A binder at this site has to cover exposed hydrophobic side chains, mostly phenylalanines and leucines spread over helices and loops, while accommodating the charged groups among them. The target is a DUF1871 domain-containing protein from Cerasibacillus, possibly just one domain of it, and the binder is an antibody Fv. All structures and binding outcomes here were computed rather than measured.

Target sequence: MINKIATDIVKRHIDRWDPFDLLYLGAPDDEYDTEVEMIVKEFSRIQNENDLAEIIQDTFNKMFGTEQFTNEKCQPIALLIWQDILKAKK

Starting Fv: VH: EVQLVESGGGVVQPGGSLRLSCVASGFTIRIALINWVRQAPGKGLEWVAFVFVASSVKYYAESVRGRFTISRDDSKNTVFLQMDSLRPEDTAIYYCAKFIPRFFAPDDDENGHHWGQGTLVTVSS VL: QSALTQPASVSGSPGQSITISCTGTTSDVGDLDRVSWYQQHPGKAPKAIIFDVSIRPSGISNRFSGSKFGNTASLTISGLQAEDEADYYCAALLPGQFFLFGGGTKVTVL

Modelled complex:
């Protein structure tokens, strides 16, 4: 249940974030689902939005073969996700 | 230094084929949207196609769909445009251009919208 | 596919400000927030000068500014200089419709 709730929250935010404009341009709605799953797998070690930002950064850099995701660039989306995660834990 | 260099243009008869190359340097093409844009002599710019290299997402203008195909060689940081069934209206300078997704512009040191010098394709009898 | 409308030409004297419009069709209303502007001198490749309506890439003079109202994006060149004489194109990144260019505007410095 928590993993399903976390997956739904992360997917909603990552798809809206759409950092490569791919969903905007018409890519299928499962474009980022692999990255979402990788992020959710790390949730047990996340204590705050900064930990989540590092996981998002590492996931996207690894999956797309780049170093252009930085912690600073990932902080805004991590904050939005983490706030919804905290609300769901109530 | 970010650079894009096109090559492979030339003169060809209608119905012929050409393969254009776009060699990138100074950045990794995997997360860029690499575009082909053409300009007929004395005319404006027309978008032709793009590819997002990392996921192989490709789109084509209706005027070239089914005739043009994008491919890539990541080991050479190169995108190709295979142009088949060429028509006189395909005559143009073909530019390769890096488009920067909103998320990375303008805060990325390697992100700018960069264009190559262009390569001329002439389709005539 | 000429979906974006630009004036064919605009002229001004050195030191003046000029504005170039880029108007979408009814189906493009609300989507012109992803508009870019390109400058092209004769015989040269286009050069990006504005992205996302109003963002200047590094190295672009602050004399260039962009704005949007309704379905019209605008490029303003202040302090017009001789080297600003060129062709200017708008382009829009439209959802599900890819990239569309305007027809281009020739800027003449008198």
């Amino acid at each position: 249940m928590i993993n399903k709730i976390a997956t739904d929250i992360v997917k909603r935010h990552i798809d809206r974030w759409d950092p490569f404009d791919l969903l905007y341009l018409g890519a299928p709605d499962d474009e980022y689902d692999t990255e979402v799953e990788m992020i959710v797998k790390e949730f047990s070690r996340i204590q705050n939005e900064n930990d989540l930002a590092e996981i998002i950064q590492d996931t996207f850099n690894k999956m797309f073969g780049t170093e252009q995701f930085t912690n600073e660039k990932c902080q805004p989306i991590a904050l939005l996700i983490w706030q919804d995660i905290l609300k769901a834990k109530k | 230094e970010v650079q894009l260099v096109e090559s492979g243009g030339g003169v060809v008869q209608p119905g012929g084929s050409l393969r254009l190359s776009c060699v990138a340097s100074g950045f990794t093409i995997r997360i860029a949207l690499i575009n082909w844009v053409r300009q007929a002599p004395g005319k404006g710019l027309e978008w032709v196609a793009f590819v997002f290299v990392a996921s192989s997402v490709k789109y084509y203008a209706e005027s070239v769909r089914g005739r043009f195909t994008i491919s890539r060689d990541d080991s050479k940081n190169t995108v190709f445009l295979q142009m088949d069934s060429l028509r006189p209206e395909d005559t143009a300078i073909y530019y390769c251009a890096k488009f920067i997704p909103r998320f990375f512009a303008p805060d990325d040191d390697e992100n700018g919208h960069h264009w190559g010098q262009g390569t001329l394709v002439t389709v005539s009898s | 596919q000429s979906a974006l409308t630009q004036p064919a030409s605009v002229s001004g004297s050195p030191g003046q400000s000029i504005t170039i419009s880029c108007t979408g069709t009814t189906s493009d209303v609300g989507d012109l927030d992803r508009v870019s502007w390109y400058q092209q001198h004769p015989g040269k490749a286009p050069k990006a000068i504005i992205f996302d309506v109003s963002i200047r890439p590094s190295g672009i003079s602050n004399r260039f500014s962009g704005s949007k109202f309704g379905n019209t994006a605008s490029l303003t060149i202040s302090g017009l200089q001789a080297e600003d004489e060129a062709d200017y194109y708008c382009a829009a990144l439209l959802p599900g419709q890819f990239f569309l260019f305007g027809g281009g505007t020739k800027v003449t410095v008198l």

Numbering is sequential along each chain. Antibody residues are marked HC (heavy chain) or LC (light chain), and unmarked residues belong to the target. Initially, the heavy chain loops gathered around Phe20, Leu22, Phe64 and Phe69, while the light chain met Asp21, Tyr24 and Leu25.

Step 1, HC Ser55Arg in CDR-H2, scored above the start and became the working design. The serine had hydrogen bonded to Glu31. The arginine formed salt bridges with Glu31 and Glu35, hydrogen bonded to the Glu31 backbone and lay against Phe64. A long side chain with a positive tip seemed well suited to acids bordering an aromatic ring.

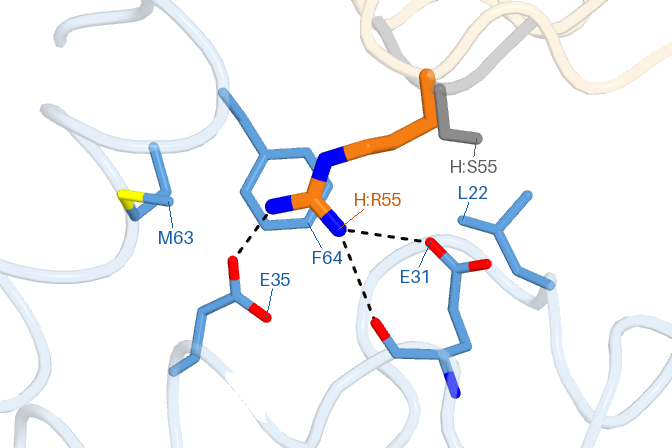
HC Ser55Arg near Glu31, Glu35 and Phe64, with the old side chain gray, the new one orange and target residues blue. In every panel, a dashed line is a polar contact in that particular model; the text counts only contacts that most of the models share.

With step 2, HC Pro101Asp in CDR-H3, predicted affinity fell, and the proline stayed. It had rested against Phe20, whereas aspartate found no lasting contact. The neighboring HC Arg102 also lost its backbone hydrogen bond to Asp21. A carboxylate was probably a poor substitute for a nonpolar ring there.

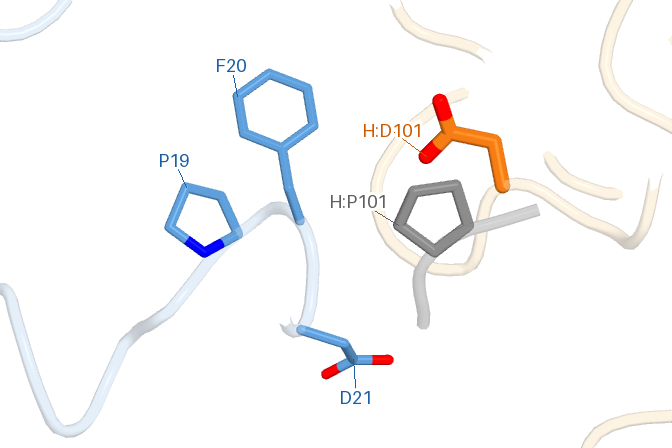
HC Pro101Asp beside Pro19, Phe20 and Asp21.

Step 3 combined HC Arg55Leu + Phe104Leu + Asp107Glu, across CDR-H2 and CDR-H3, for a large predicted loss, and was dropped. HC Leu55 still touched Glu31 and Phe64 but could not form salt bridges. HC Leu104 kept Gln68 while losing Phe20 and Phe69, and HC Glu107 gave up the aspartate's salt bridge to Lys73. Any of these could have contributed.

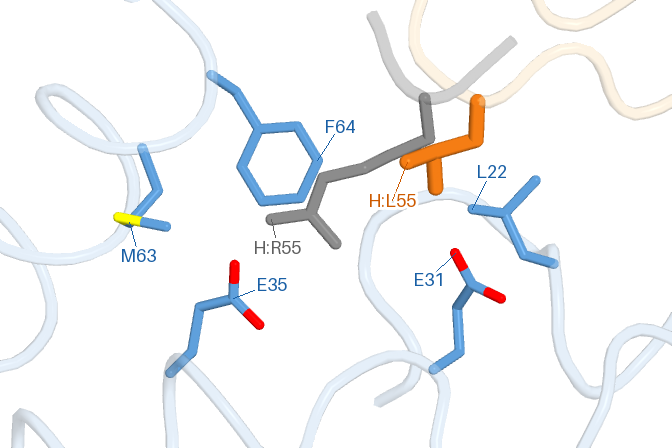
HC Arg55Leu near Glu31, Glu35 and Phe64.

HC Pro101Gly, step 4, scored below the working design and was discarded. Glycine only grazed Asp21, and both the Phe20 packing and the HC Arg102 backbone bond disappeared. Since a neutral replacement suffered as the aspartate had, proline's packing or its restraint of the loop offered a better explanation than charge alone.

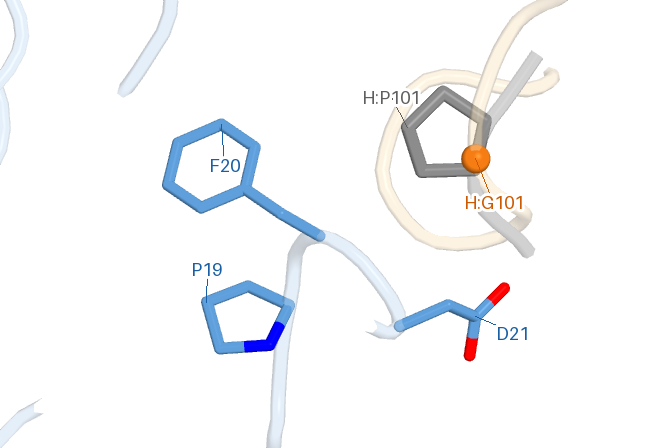
HC Pro101Gly beside Pro19, Phe20 and Asp21.

In step 5, HC Thr28Asn + Ile31Thr + Leu33Trp in CDR-H1 was predicted to boost binding, and all three were carried forward. HC Thr31 preserved the isoleucine's contacts with Phe20 and Thr66, picked up Phe64 and hydrogen bonded to Gln68. Where leucine had only brushed Phe20 and Asp21, HC Trp33 bonded to the Phe20 backbone and leaned on Asp21, as LC Arg34 now did too. HC position 28 had no stable contact either way. The added polar bonds may have helped, but this step could not separate the mutations. The HC Arg102 backbone bond vanished here as well, so it was apparently dispensable.

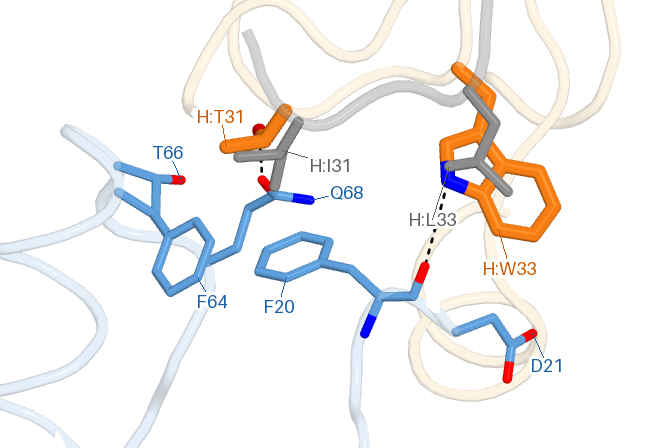
HC Ile31Thr + Leu33Trp among Phe20, Asp21, Phe64, Thr66 and Gln68.

Step 6, LC Arg34Tyr in CDR-L1, left predicted affinity about level and was not adopted. The arginine's salt bridge to Asp21 and its packing on Asp21 and Tyr24 went unreplaced by the tyrosine, and LC Leu93 lost its backbone bond to Tyr24. Possibly in compensation, HC Arg102 paired with Asp21, while HC Asn28 and HC Phe103 gained hydrogen bonds to Gly65 and Lys73, respectively.

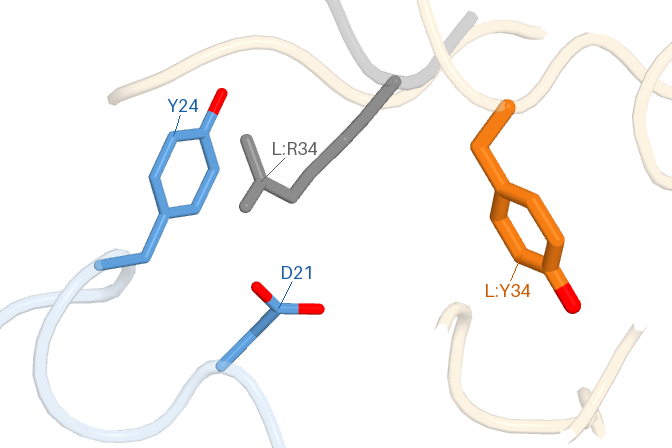
LC Arg34Tyr near Asp21 and Tyr24.

HC Val57Ile in CDR-H2, step 7, brought a predicted gain and joined the working design. By then the valine was no longer in steady contact with the target, whereas isoleucine reached Leu22. One extra carbon plausibly closed a small hydrophobic gap.

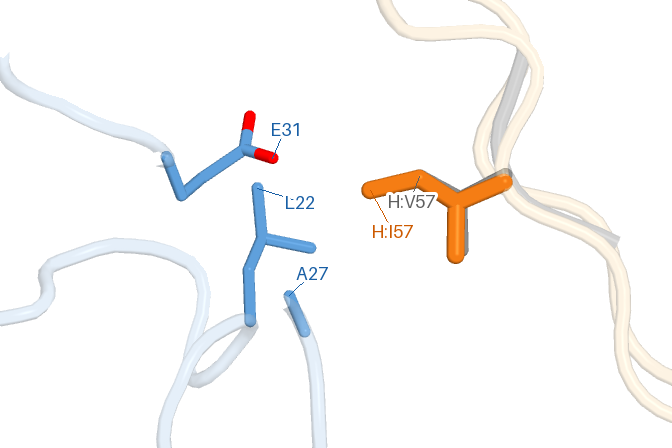
HC Val57Ile near Leu22, Ala27 and Glu31.

Step 8, HC Phe103Leu in CDR-H3, was expected to be a much weaker binder and was set aside. Leucine still met Trp17, Pro19 and Phe69, but packing against Lys73 gave way to a hydrogen bond from the antibody backbone. HC Arg102 also regained its bond to Asp21. Those bonds apparently could not replace a broad, flat ring among the target's aromatics.

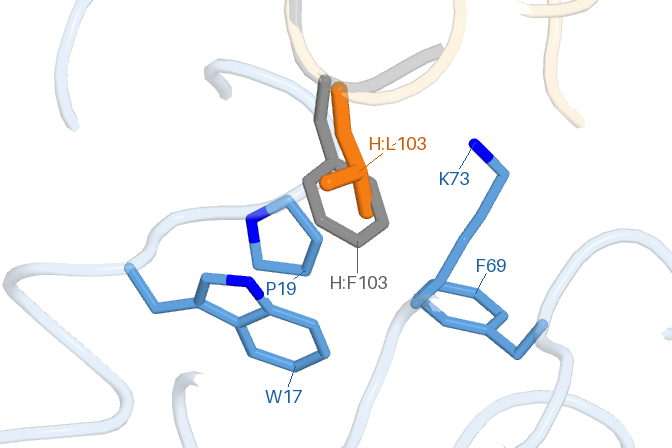
HC Phe103Leu among Trp17, Pro19, Phe69 and Lys73.

For step 9, LC Phe98Val in CDR-L3, the prediction hardly moved, so phenylalanine remained. Valine barely reached Leu25, which the ring had packed against. HC Trp33 also slipped off Leu25, and LC Gly96 lost its backbone bond to Tyr24. This edge of the interface seemed forgiving.

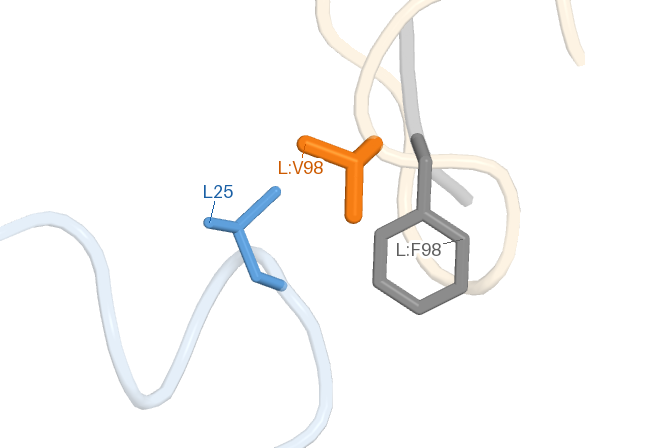
LC Phe98Val beside Leu25.

Predicted affinity fell sharply at step 10, HC Phe52Tyr in CDR-H2, which was rejected. Both rings contacted Phe20, Leu22 and Phe64, although HC Thr31 now lost Phe20 and HC Phe104 lost Lys73. The added hydroxyl may have been buried without a partner, or may have pushed the surrounding loops out of place.

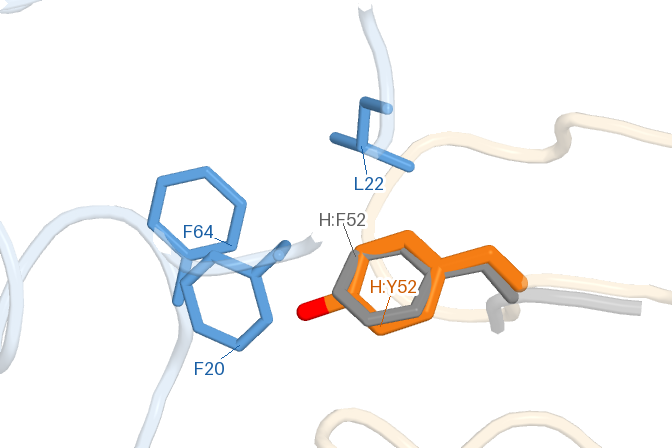
HC Phe52Tyr among Phe20, Leu22 and Phe64.

Step 11, HC Ala54Thr in the same loop, also scored far below the working design, and alanine was retained. Both residues sat against Phe64, so the contacts did not explain the drop. Limited room for a branched, polar side chain is one guess.

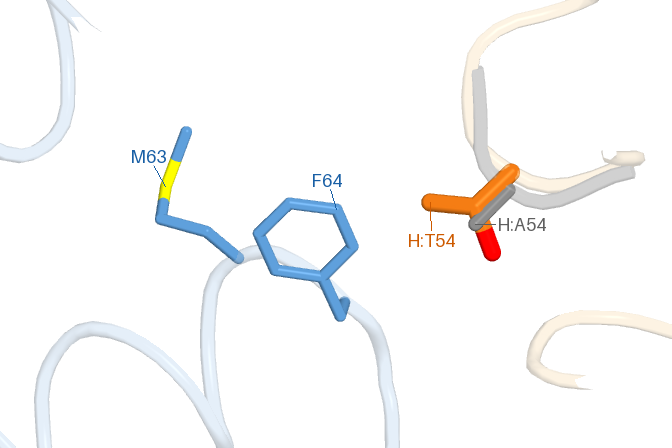
HC Ala54Thr beside Met63 and Phe64.

Step 12, HC Asn28His + Phe52Tyr + Ile57Tyr across CDR-H1 and CDR-H2, was predicted to diminish binding greatly and was not kept. HC His28 lost the asparagine's faint touch on Gly65, and HC Tyr52 kept the phenylalanine's partners. HC Tyr57 held Leu22, extended to Ala27 and hydrogen bonded to Glu31, but HC Thr31 came away from Phe20, Phe64 and Gln68. Because HC Phe52Tyr alone had caused a large predicted loss, the other mutations could not be judged.

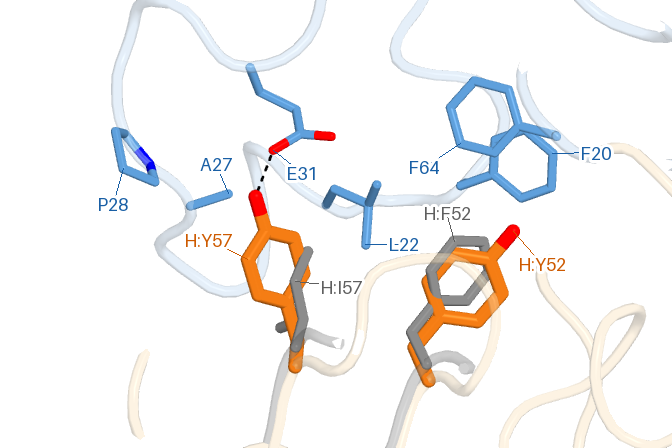
HC Phe52Tyr + Ile57Tyr near Phe20, Leu22, Ala27, Glu31 and Phe64.

The reversion HC Trp33Leu, step 13, scored about even, and tryptophan stayed. Leucine lost the Phe20 backbone bond and only skimmed Asp21 and Leu25, while HC Thr31 let go of Phe64. Meanwhile, HC Tyr59 bonded to the Gly26 backbone and HC Arg102 to Asp21. This suggested that the tryptophan was not essential to the predicted gain in step 5.

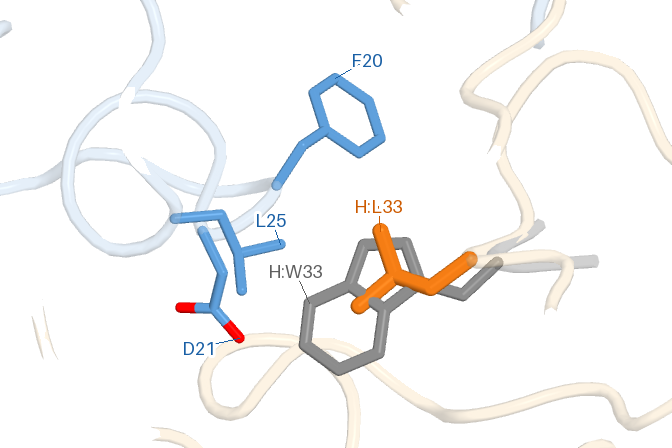
HC Trp33Leu near Phe20, Asp21 and Leu25.

Step 14 paired HC Ile57Glu in CDR-H2 with LC Leu94Phe + Gly96Asn in CDR-L3. Predicted affinity dropped steeply, and none was retained. HC Glu57 touched Leu22 and Ala27 but placed its negative charge close to Glu31. LC Phe94 remained marginal, like the leucine before it, and LC Asn96 lost the glycine's backbone bond to Tyr24. Repulsion was a plausible cause, especially as that bond had been lost harmlessly in step 9, but no mutation was isolated.

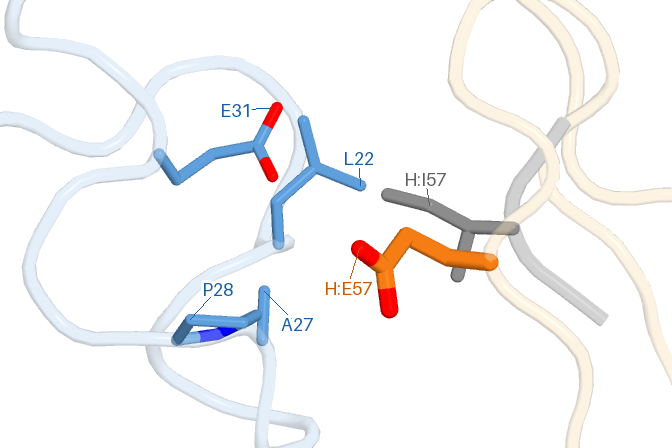
HC Ile57Glu near Leu22, Ala27 and Glu31.

LC Leu93Met in CDR-L3, step 15, made no appreciable predicted difference and was passed over. Methionine reproduced both the backbone bond to Tyr24 and the packing on Tyr24 and Leu25, as might be expected of a similarly sized nonpolar residue.

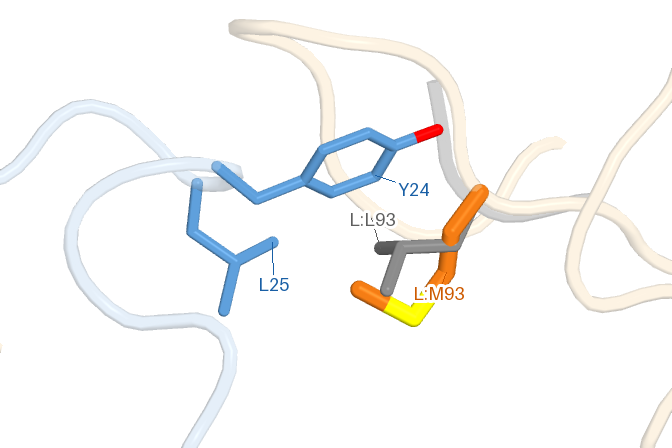
LC Leu93Met beside Tyr24 and Leu25.

Step 16, LC Leu93Tyr, likewise scored level with the working design, leaving leucine in place. Tyrosine covered Tyr24 and Leu25 without the backbone bond, suggesting that this position accepted hydrophobic surface in several shapes.

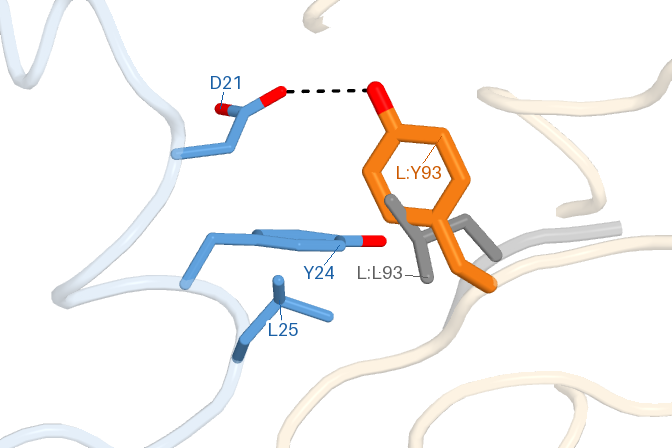
LC Leu93Tyr near Asp21, Tyr24 and Leu25.

The best design overall was the one reached in step 7, carrying HC Thr28Asn + Ile31Thr + Leu33Trp + Ser55Arg + Val57Ile. It scored far above the start, with a confidently modelled interface.

Final Fv: VH: EVQLVESGGGVVQPGGSLRLSCVASGFNIRTAWINWVRQAPGKGLEWVAFVFVARSIKYYAESVRGRFTISRDDSKNTVFLQMDSLRPEDTAIYYCAKFIPRFFAPDDDENGHHWGQGTLVTVSS VL: QSALTQPASVSGSPGQSITISCTGTTSDVGDLDRVSWYQQHPGKAPKAIIFDVSIRPSGISNRFSGSKFGNTASLTISGLQAEDEADYYCAALLPGQFFLFGGGTKVTVL

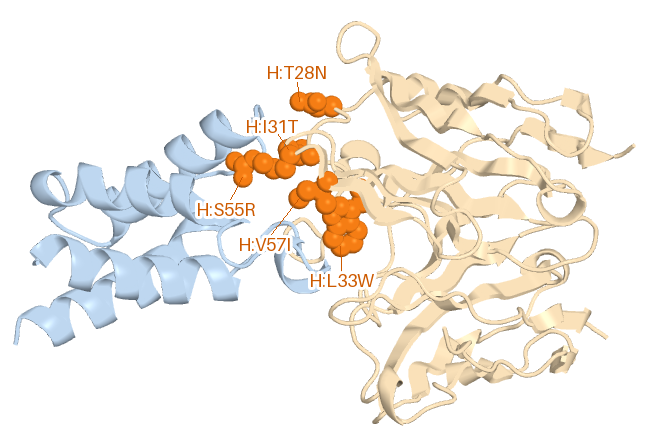
The final complex, with the target pale blue, the binder pale orange and side chains that differ from the start as orange spheres.

For this target, the predictions favor a closely fitted hydrophobic core supplied by the heavy chain: HC Phe52 among Phe20, Leu22 and Phe64, a small HC Ala54 against Phe64, HC Pro101 on Phe20, and aromatic HC Phe103 against Trp17, Pro19 and Phe69. Beside that core, they favor a long positive side chain at HC position 55 for Glu31 and Glu35, and isoleucine at HC position 57 for Leu22. HC Thr31 and HC Phe104 also belong to the modelled interface, though neither was tested alone. HC position 33 and LC positions 34, 93 and 98 appear more tolerant. The predictions argue against adding a hydroxyl at HC position 52, putting threonine at HC 54, replacing the HC 101 proline or shrinking the HC 103 ring, and, less certainly, against placing an acid next to Glu31.